# Reading the interface of a minibinder for a glutaredoxin domain-containing protein

The starting design is a helical minibinder of 71 residues that lays its first two helices against a glutaredoxin domain-containing protein from Caudoviricetes. The structures and binding effects described here may be plausible, but all are computed, not measured.

Target: MIHPQAVLYSNGSQESERAEQFLRSQNFEFTTYKLNHHFTQRAFEQEFGEDATYPQISIGSKHIGSLKETLQDLYLQRV

Starting design: SVYDRFINILFKHYVAEYPMHLLKVMNKMDELEEKGLTKEDAVEIIKEVFGPKGDEIAKKVVKRYEKLLAQ

On binder helix 1, Asp4, Ile7, Asn8 and Phe11 gather around target Arg18, while Val15 rests on target Phe22. On binder helix 2, Pro19 and Met20 meet target Tyr75, Leu23 lies against target Leu71 and its neighbours, and Met26, Asn27 and Asp30 surround target Lys68. Each step mutates the binder and is compared with the parent sequence, meaning the best design so far.

## 1. P19Q + N27Y

Once P19Q + N27Y is introduced, the design is predicted to bind far more weakly. In the parent, Pro19 touches target Tyr75 and Asn27 hydrogen-bonds to target Lys68. The variant has no reliable pose, so we can only infer that glutamine suits the aromatic surface poorly or that tyrosine cannot reproduce the hydrogen bond. The starting design remains the parent.

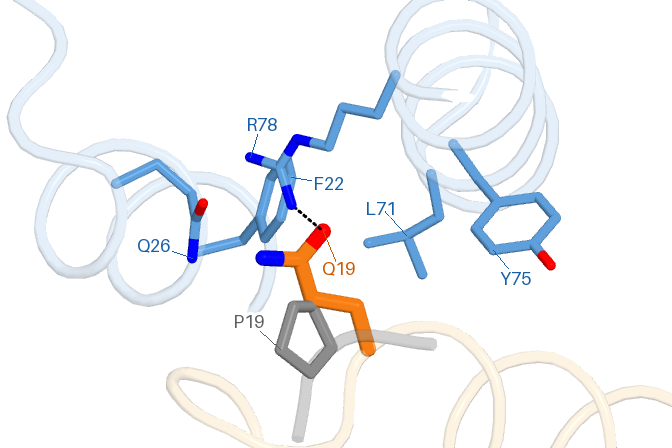
P19Q is shown near target Phe22 and Tyr75, with the old side chain gray, the new one orange and target residues blue. These views use one predicted model apiece and draw its polar contacts as dashes; the text follows the consensus of the predictions, so the two can differ.

## 2. K12L + V15N

With K12L + V15N applied, binding is expected to fall sharply. Binder Lys12 only grazes target Gln21, whereas Val15 sits against target Phe22. The new contacts are uncertain, but a polar amide facing that ring seems the likelier cost. Neither mutation is kept.

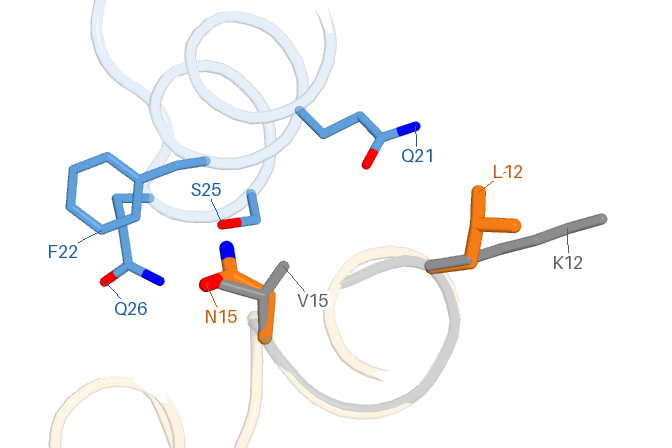
K12L + V15N is overlaid on the parent pose near target Gln21 and Phe22.

## 3. D4N + N27S

D4N + N27S leaves the design a much weaker predicted binder, and it is set aside. No dependable placement emerges. Asparagine lacks the charge behind Asp4's salt bridge to target Arg18, and serine may be too short for Asn27's bond to target Lys68, so both polar anchors could suffer together.

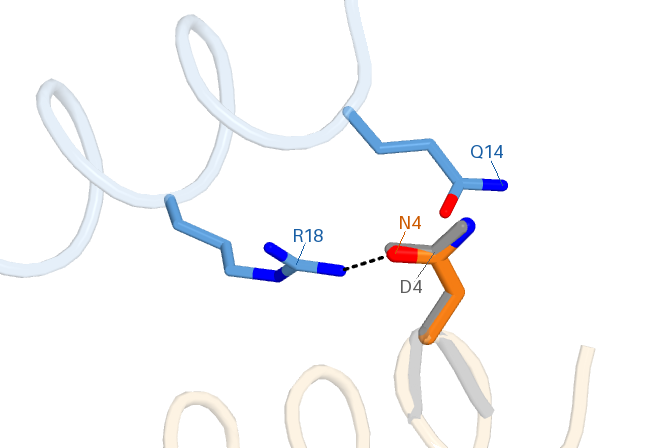
D4N appears beside target Gln14 and Arg18.

## 4. F11Y + L23R

What F11Y + L23R produces is far weaker modelled binding, so the parent stands. Binder Phe11 lies against target Arg18 and Leu67, and binder Leu23 against target Lys68, Leu71, Gln72 and Leu76. The variant cannot be placed reliably, but burying a hydroxyl or a charge at these sites plausibly costs favorable interactions with water.

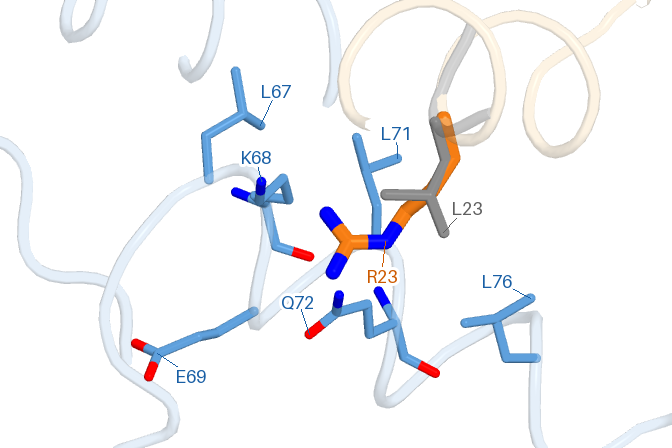
L23R is overlaid on the parent pose among target Lys68, Leu71, Gln72 and Leu76.

## 5. M26G + N27T

Once M26G + N27T is introduced, computed binding becomes much weaker, and the pair is dropped. Both original residues engage target Lys68, one by packing and one by a hydrogen bond. Glycine removes the packing side chain and tends to destabilize helices, a reasonable explanation that the uncertain pose cannot confirm.

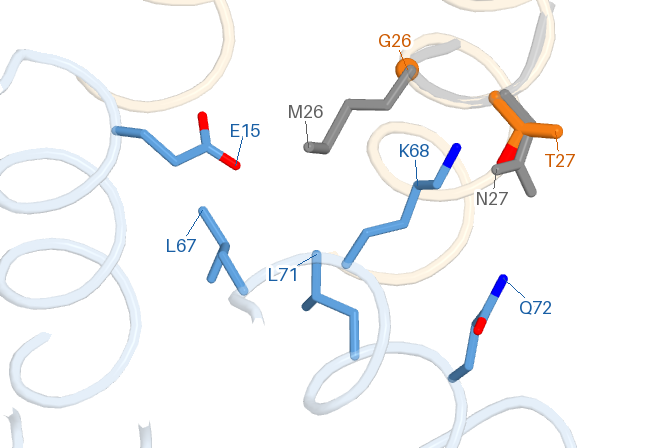
M26G + N27T is superimposed on the parent pose near target Leu67 and Lys68.

## 6. N8H + L23N

With N8H + L23N applied, predicted binding is greatly reduced. The variant finds no convincing position. Histidine may miss the hydrogen bonds that Asn8 makes to target Gln14 and Arg18, while asparagine at 23 offers target Leu71 less hydrocarbon surface. The parent is retained.

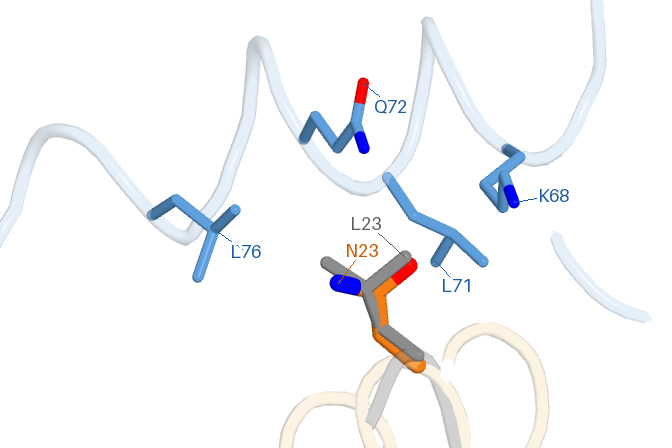
L23N is laid onto the parent pose beside target Leu71 and Gln72.

## 7. P19A + L23R

P19A + L23R leaves a far weaker binder in the prediction and is not adopted. Binder position 19 trades its contact with target Tyr75 for one with target Phe22. Arg23 still touches target Leu71 and Gln72, even hydrogen-bonding to the latter, but loses leucine's contacts with target Lys68 and Leu76. A new hydrogen bond apparently need not repay lost packing.

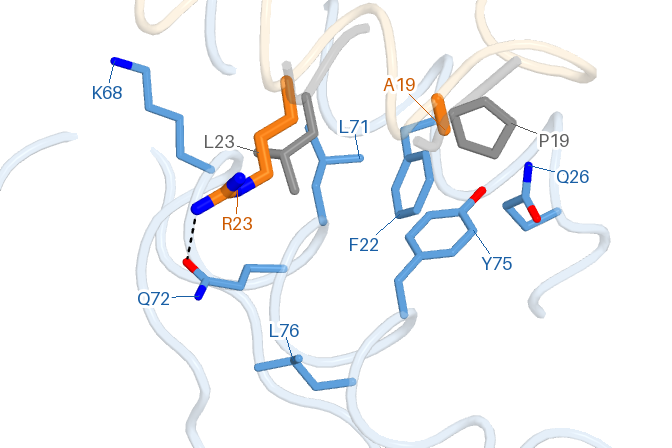
P19A + L23R is shown with target Phe22, Leu71, Gln72 and Tyr75.

## 8. D4K + P19I

What D4K + P19I produces is a steep loss of predicted affinity, leaving the parent in place. Without a trustworthy pose, we reason from the old contacts. Lysine puts a positive charge where Asp4 pairs with target Arg18, inviting repulsion, and isoleucine may fit target Tyr75 differently from proline.

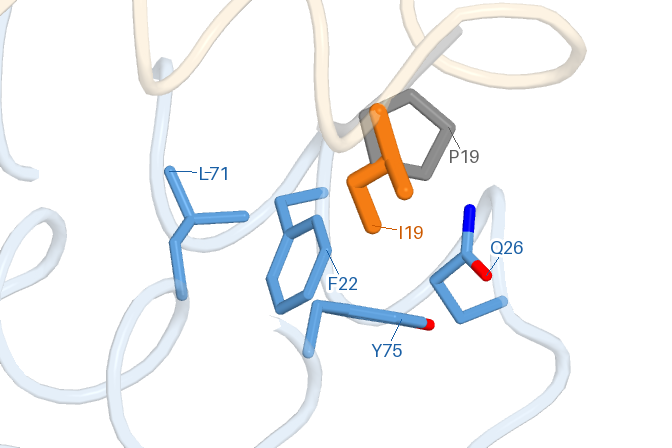
P19I is overlaid on the parent pose near target Phe22 and Tyr75.

## 9. I7E + F11D

Once I7E + F11D is introduced, the design is expected to bind much more weakly. Acids might seem good partners for target Arg18, but binder Ile7 and Phe11 offer it nonpolar packing, with Phe11 also reaching target Leu67. Carboxylates probably cannot replace that surface, although the new arrangement is unresolved. The pair is discarded.

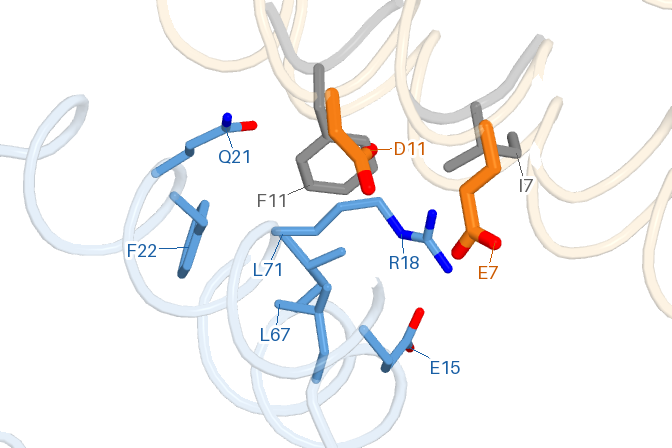
I7E + F11D is superimposed on the parent pose around target Arg18 and Leu67.

## 10. N8Y + P19D

With N8Y + P19D applied, modelled binding drops heavily, and the parent carries on. The complex is too uncertain to read. Bulky tyrosine may disrupt Asn8's hydrogen bonds to target Gln14 and Arg18, and aspartate brings charge to Pro19's nonpolar contact with target Tyr75.

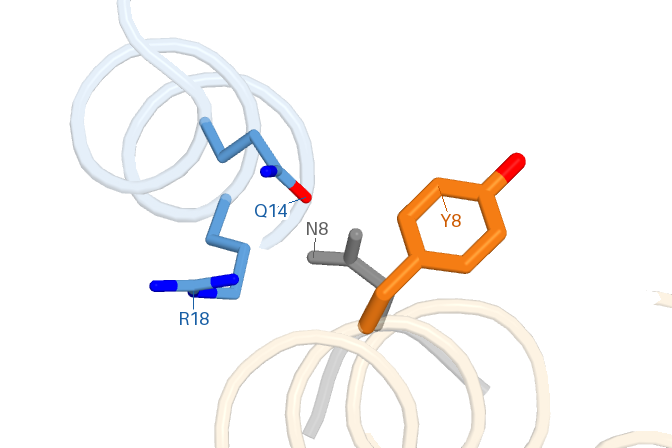
N8Y is laid onto the parent pose beside target Gln14 and Arg18.

## 11. V15T + L23M

V15T + L23M leaves the design a far weaker predicted binder and is rejected. Both mutations look mild, yet no clear binding mode survives. Threonine puts a hydroxyl where Val15 meets target Phe22, and flexible methionine replaces branched leucine against target Leu71. At least one site seems sensitive to small changes in polarity or shape.

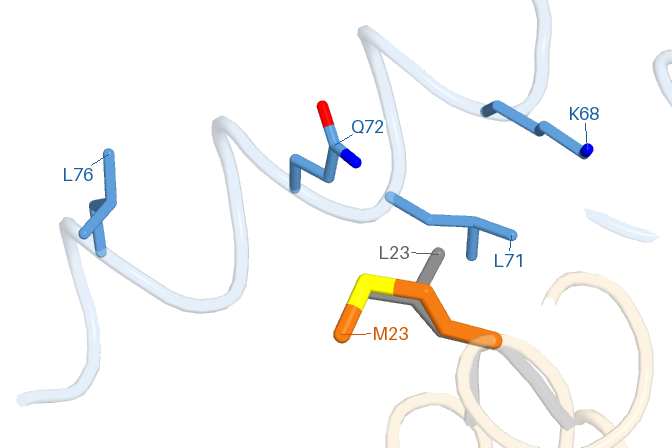
L23M appears among target Lys68, Leu71, Gln72 and Leu76.

## 12. F11Y + K12E

What F11Y + K12E produces is much weaker computed binding, so neither mutation is kept. The pose is again unreliable. Since Lys12 hardly reaches target Gln21, suspicion falls on the added hydroxyl near target Arg18 and Leu67. That agrees with step 4, though the charge reversal could also contribute.

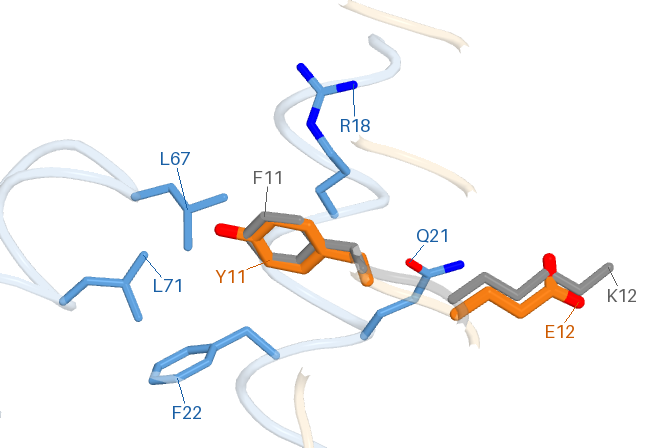
F11Y + K12E is shown with target Arg18, Gln21 and Leu67.

## 13. I7L + V43A

Once I7L + V43A is introduced, the design becomes a tighter predicted binder. Leu7 rests on target Arg18 as isoleucine does, and position 43, on binder helix 3, has no persistent target contact before or after. Elsewhere, the backbone of binder Val15 gains a hydrogen bond to target Gln26, Met26 gains contact with target Leu67, and Leu23 loses contact with target Lys68.

These shifts suggest a subtle reseating of the binder, which cannot be assigned to either mutation alone. The variant becomes the parent sequence.

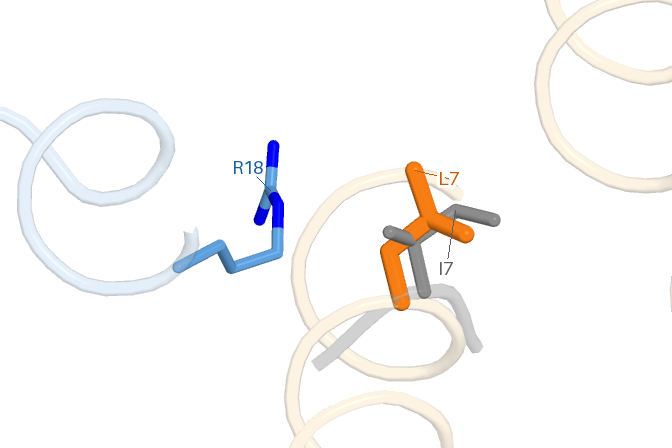
I7L is shown beside target Arg18.

## 14. D4Y + V15L

With D4Y + V15L applied, binding is predicted to fall far below that of the new parent, which stays. Tyrosine cannot preserve Asp4's salt bridge to target Arg18. The larger leucine may crowd target Phe22 or disturb the backbone bond to target Gln26, but no reliable pose shows whether it does.

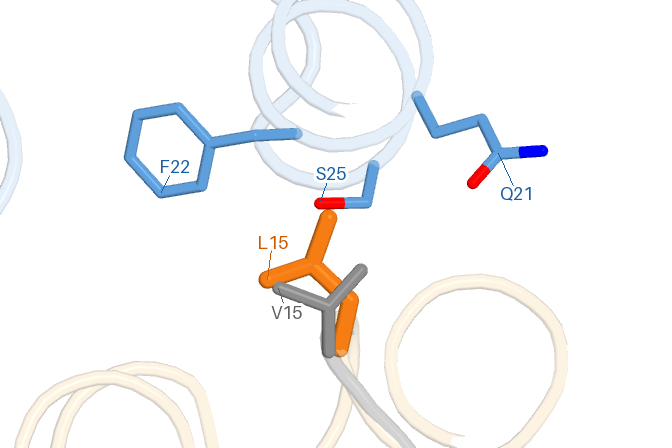
V15L is overlaid on the parent pose near target Gln21, Phe22 and Ser25.

## 15. M20F + K63E

M20F + K63E leaves the design a much stronger predicted binder. In the parent, Met20 contacts only target Tyr75, whereas Phe20 reaches target Leu74, Tyr75 and Arg78. Binder Pro19 also gains a contact with target Phe22 as binder Phe11 loses one. Position 63, on binder helix 4, makes no lasting target contact with either side chain.

A broad, rigid ring plausibly suits this patch, since it can lie against aliphatic, aromatic and arginine side chains alike. Still, M20F is not tested alone, and K63E could act indirectly. Both enter the parent sequence.

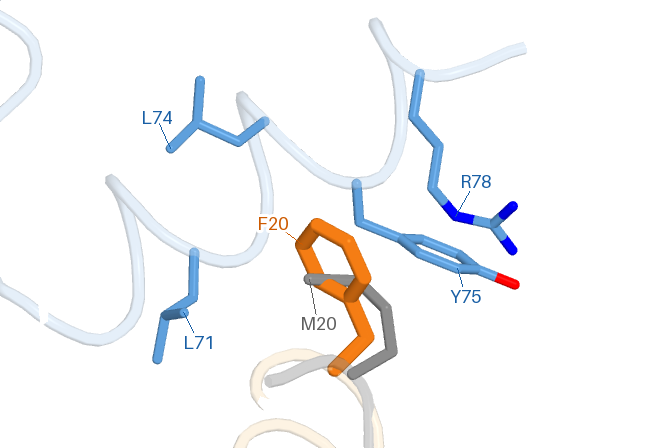
M20F appears among target Leu71, Leu74, Tyr75 and Arg78.

## 16. A16R + L23D

What A16R + L23D produces is far weaker expected binding, and the pair is dropped. The parent's Ala16 bonds through its backbone to target Gln26, and Leu23 nestles against target Lys68, Leu71 and Gln72. The variant's placement is doubtful, but aspartate probably pays heavily for burial, while arginine may crowd the backbone contact.

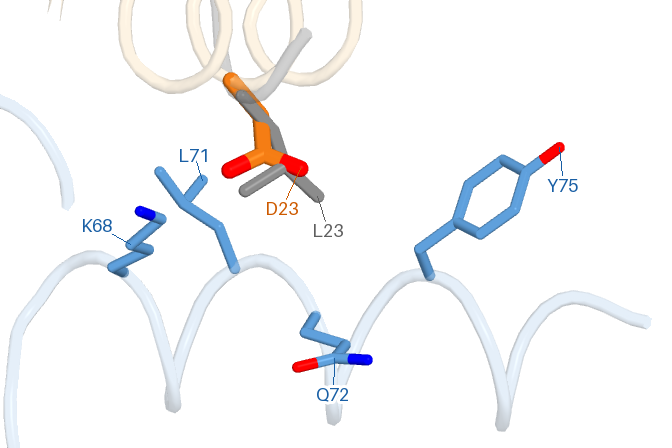
L23D is shown with target Lys68, Leu71, Gln72 and Tyr75.

## 17. M26Q + D30L

Once M26Q + D30L is introduced, modelled binding becomes much weaker. Gln26 hydrogen-bonds to target Glu15 but gives up methionine's packing against target Leu67 and Lys68. Leu30 loses aspartate's salt bridge to target Lys68 and finds no stable replacement. Releasing that lysine likely outweighs the new bond, and the parent is unchanged.

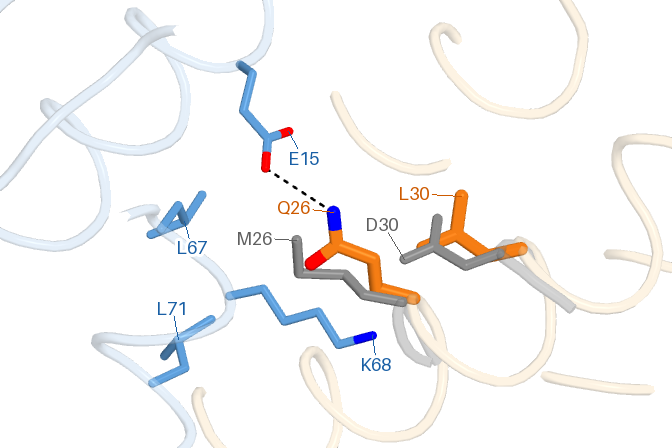
M26Q + D30L appears near target Glu15, Leu67 and Lys68.

## 18. A16G + L23Q

With A16G + L23Q applied, predicted binding is sharply reduced. Gly16 preserves the backbone bond to target Gln26, but Gln23 touches only target Leu71, losing target Lys68 and Gln72. Poorer packing is a likely cause, and glycine may also loosen the helix. Neither mutation is carried forward.

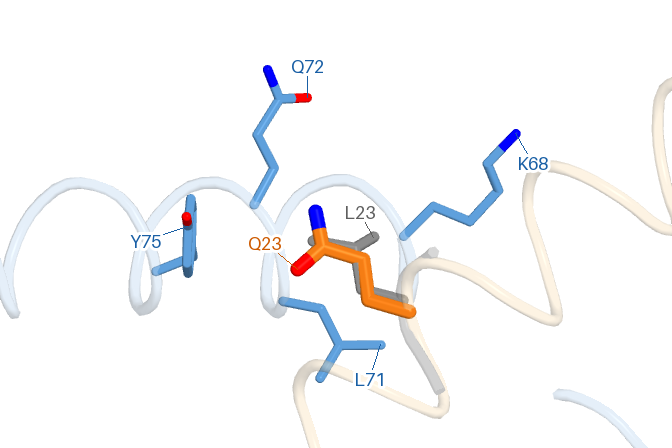
L23Q is shown beside target Lys68, Leu71 and Gln72.

## What this target wants from a binder

The best design comes from step 15 and carries I7L + M20F + V43A + K63E. It is predicted to bind far better than the start, with a confidently modelled interface.

Final design: SVYDRFLNILFKHYVAEYPFHLLKVMNKMDELEEKGLTKEDAAEIIKEVFGPKGDEIAKKVVERYEKLLAQ

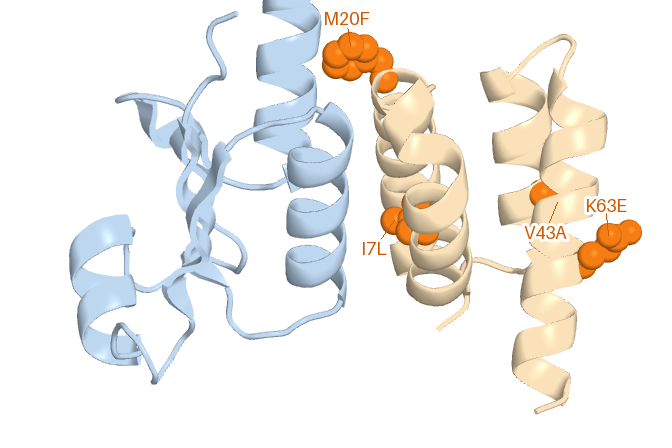
The final complex shows the target in pale blue and the binder in pale orange, with the side chains of I7L + M20F + V43A + K63E as orange spheres.

The predictions favor a nonpolar middle flanked by polar anchors. Around target Arg18, the favored binder has an acid at 4, a hydrogen-bonding amide at 8, and nonpolar packing from Leu7 and Phe11. Around target Lys68, it repeats the arrangement with Asp30, Asn27 and Met26.

Along the nonpolar surface, compact binder Val15 and Pro19 suit target Phe22, and the backbone at binder positions 15 and 16 bonds to target Gln26. An aromatic ring at binder position 20 spans target Leu74, Tyr75 and Arg78, while leucine at 23 covers target Leu71. Every variant replacing that leucine fares much worse, even with methionine.

The predictions disfavor removing the acidic anchors, putting polar or charged groups at the packing positions, and trading packing for a lone hydrogen bond. Because every step changes two residues, these preferences for individual positions remain inferences.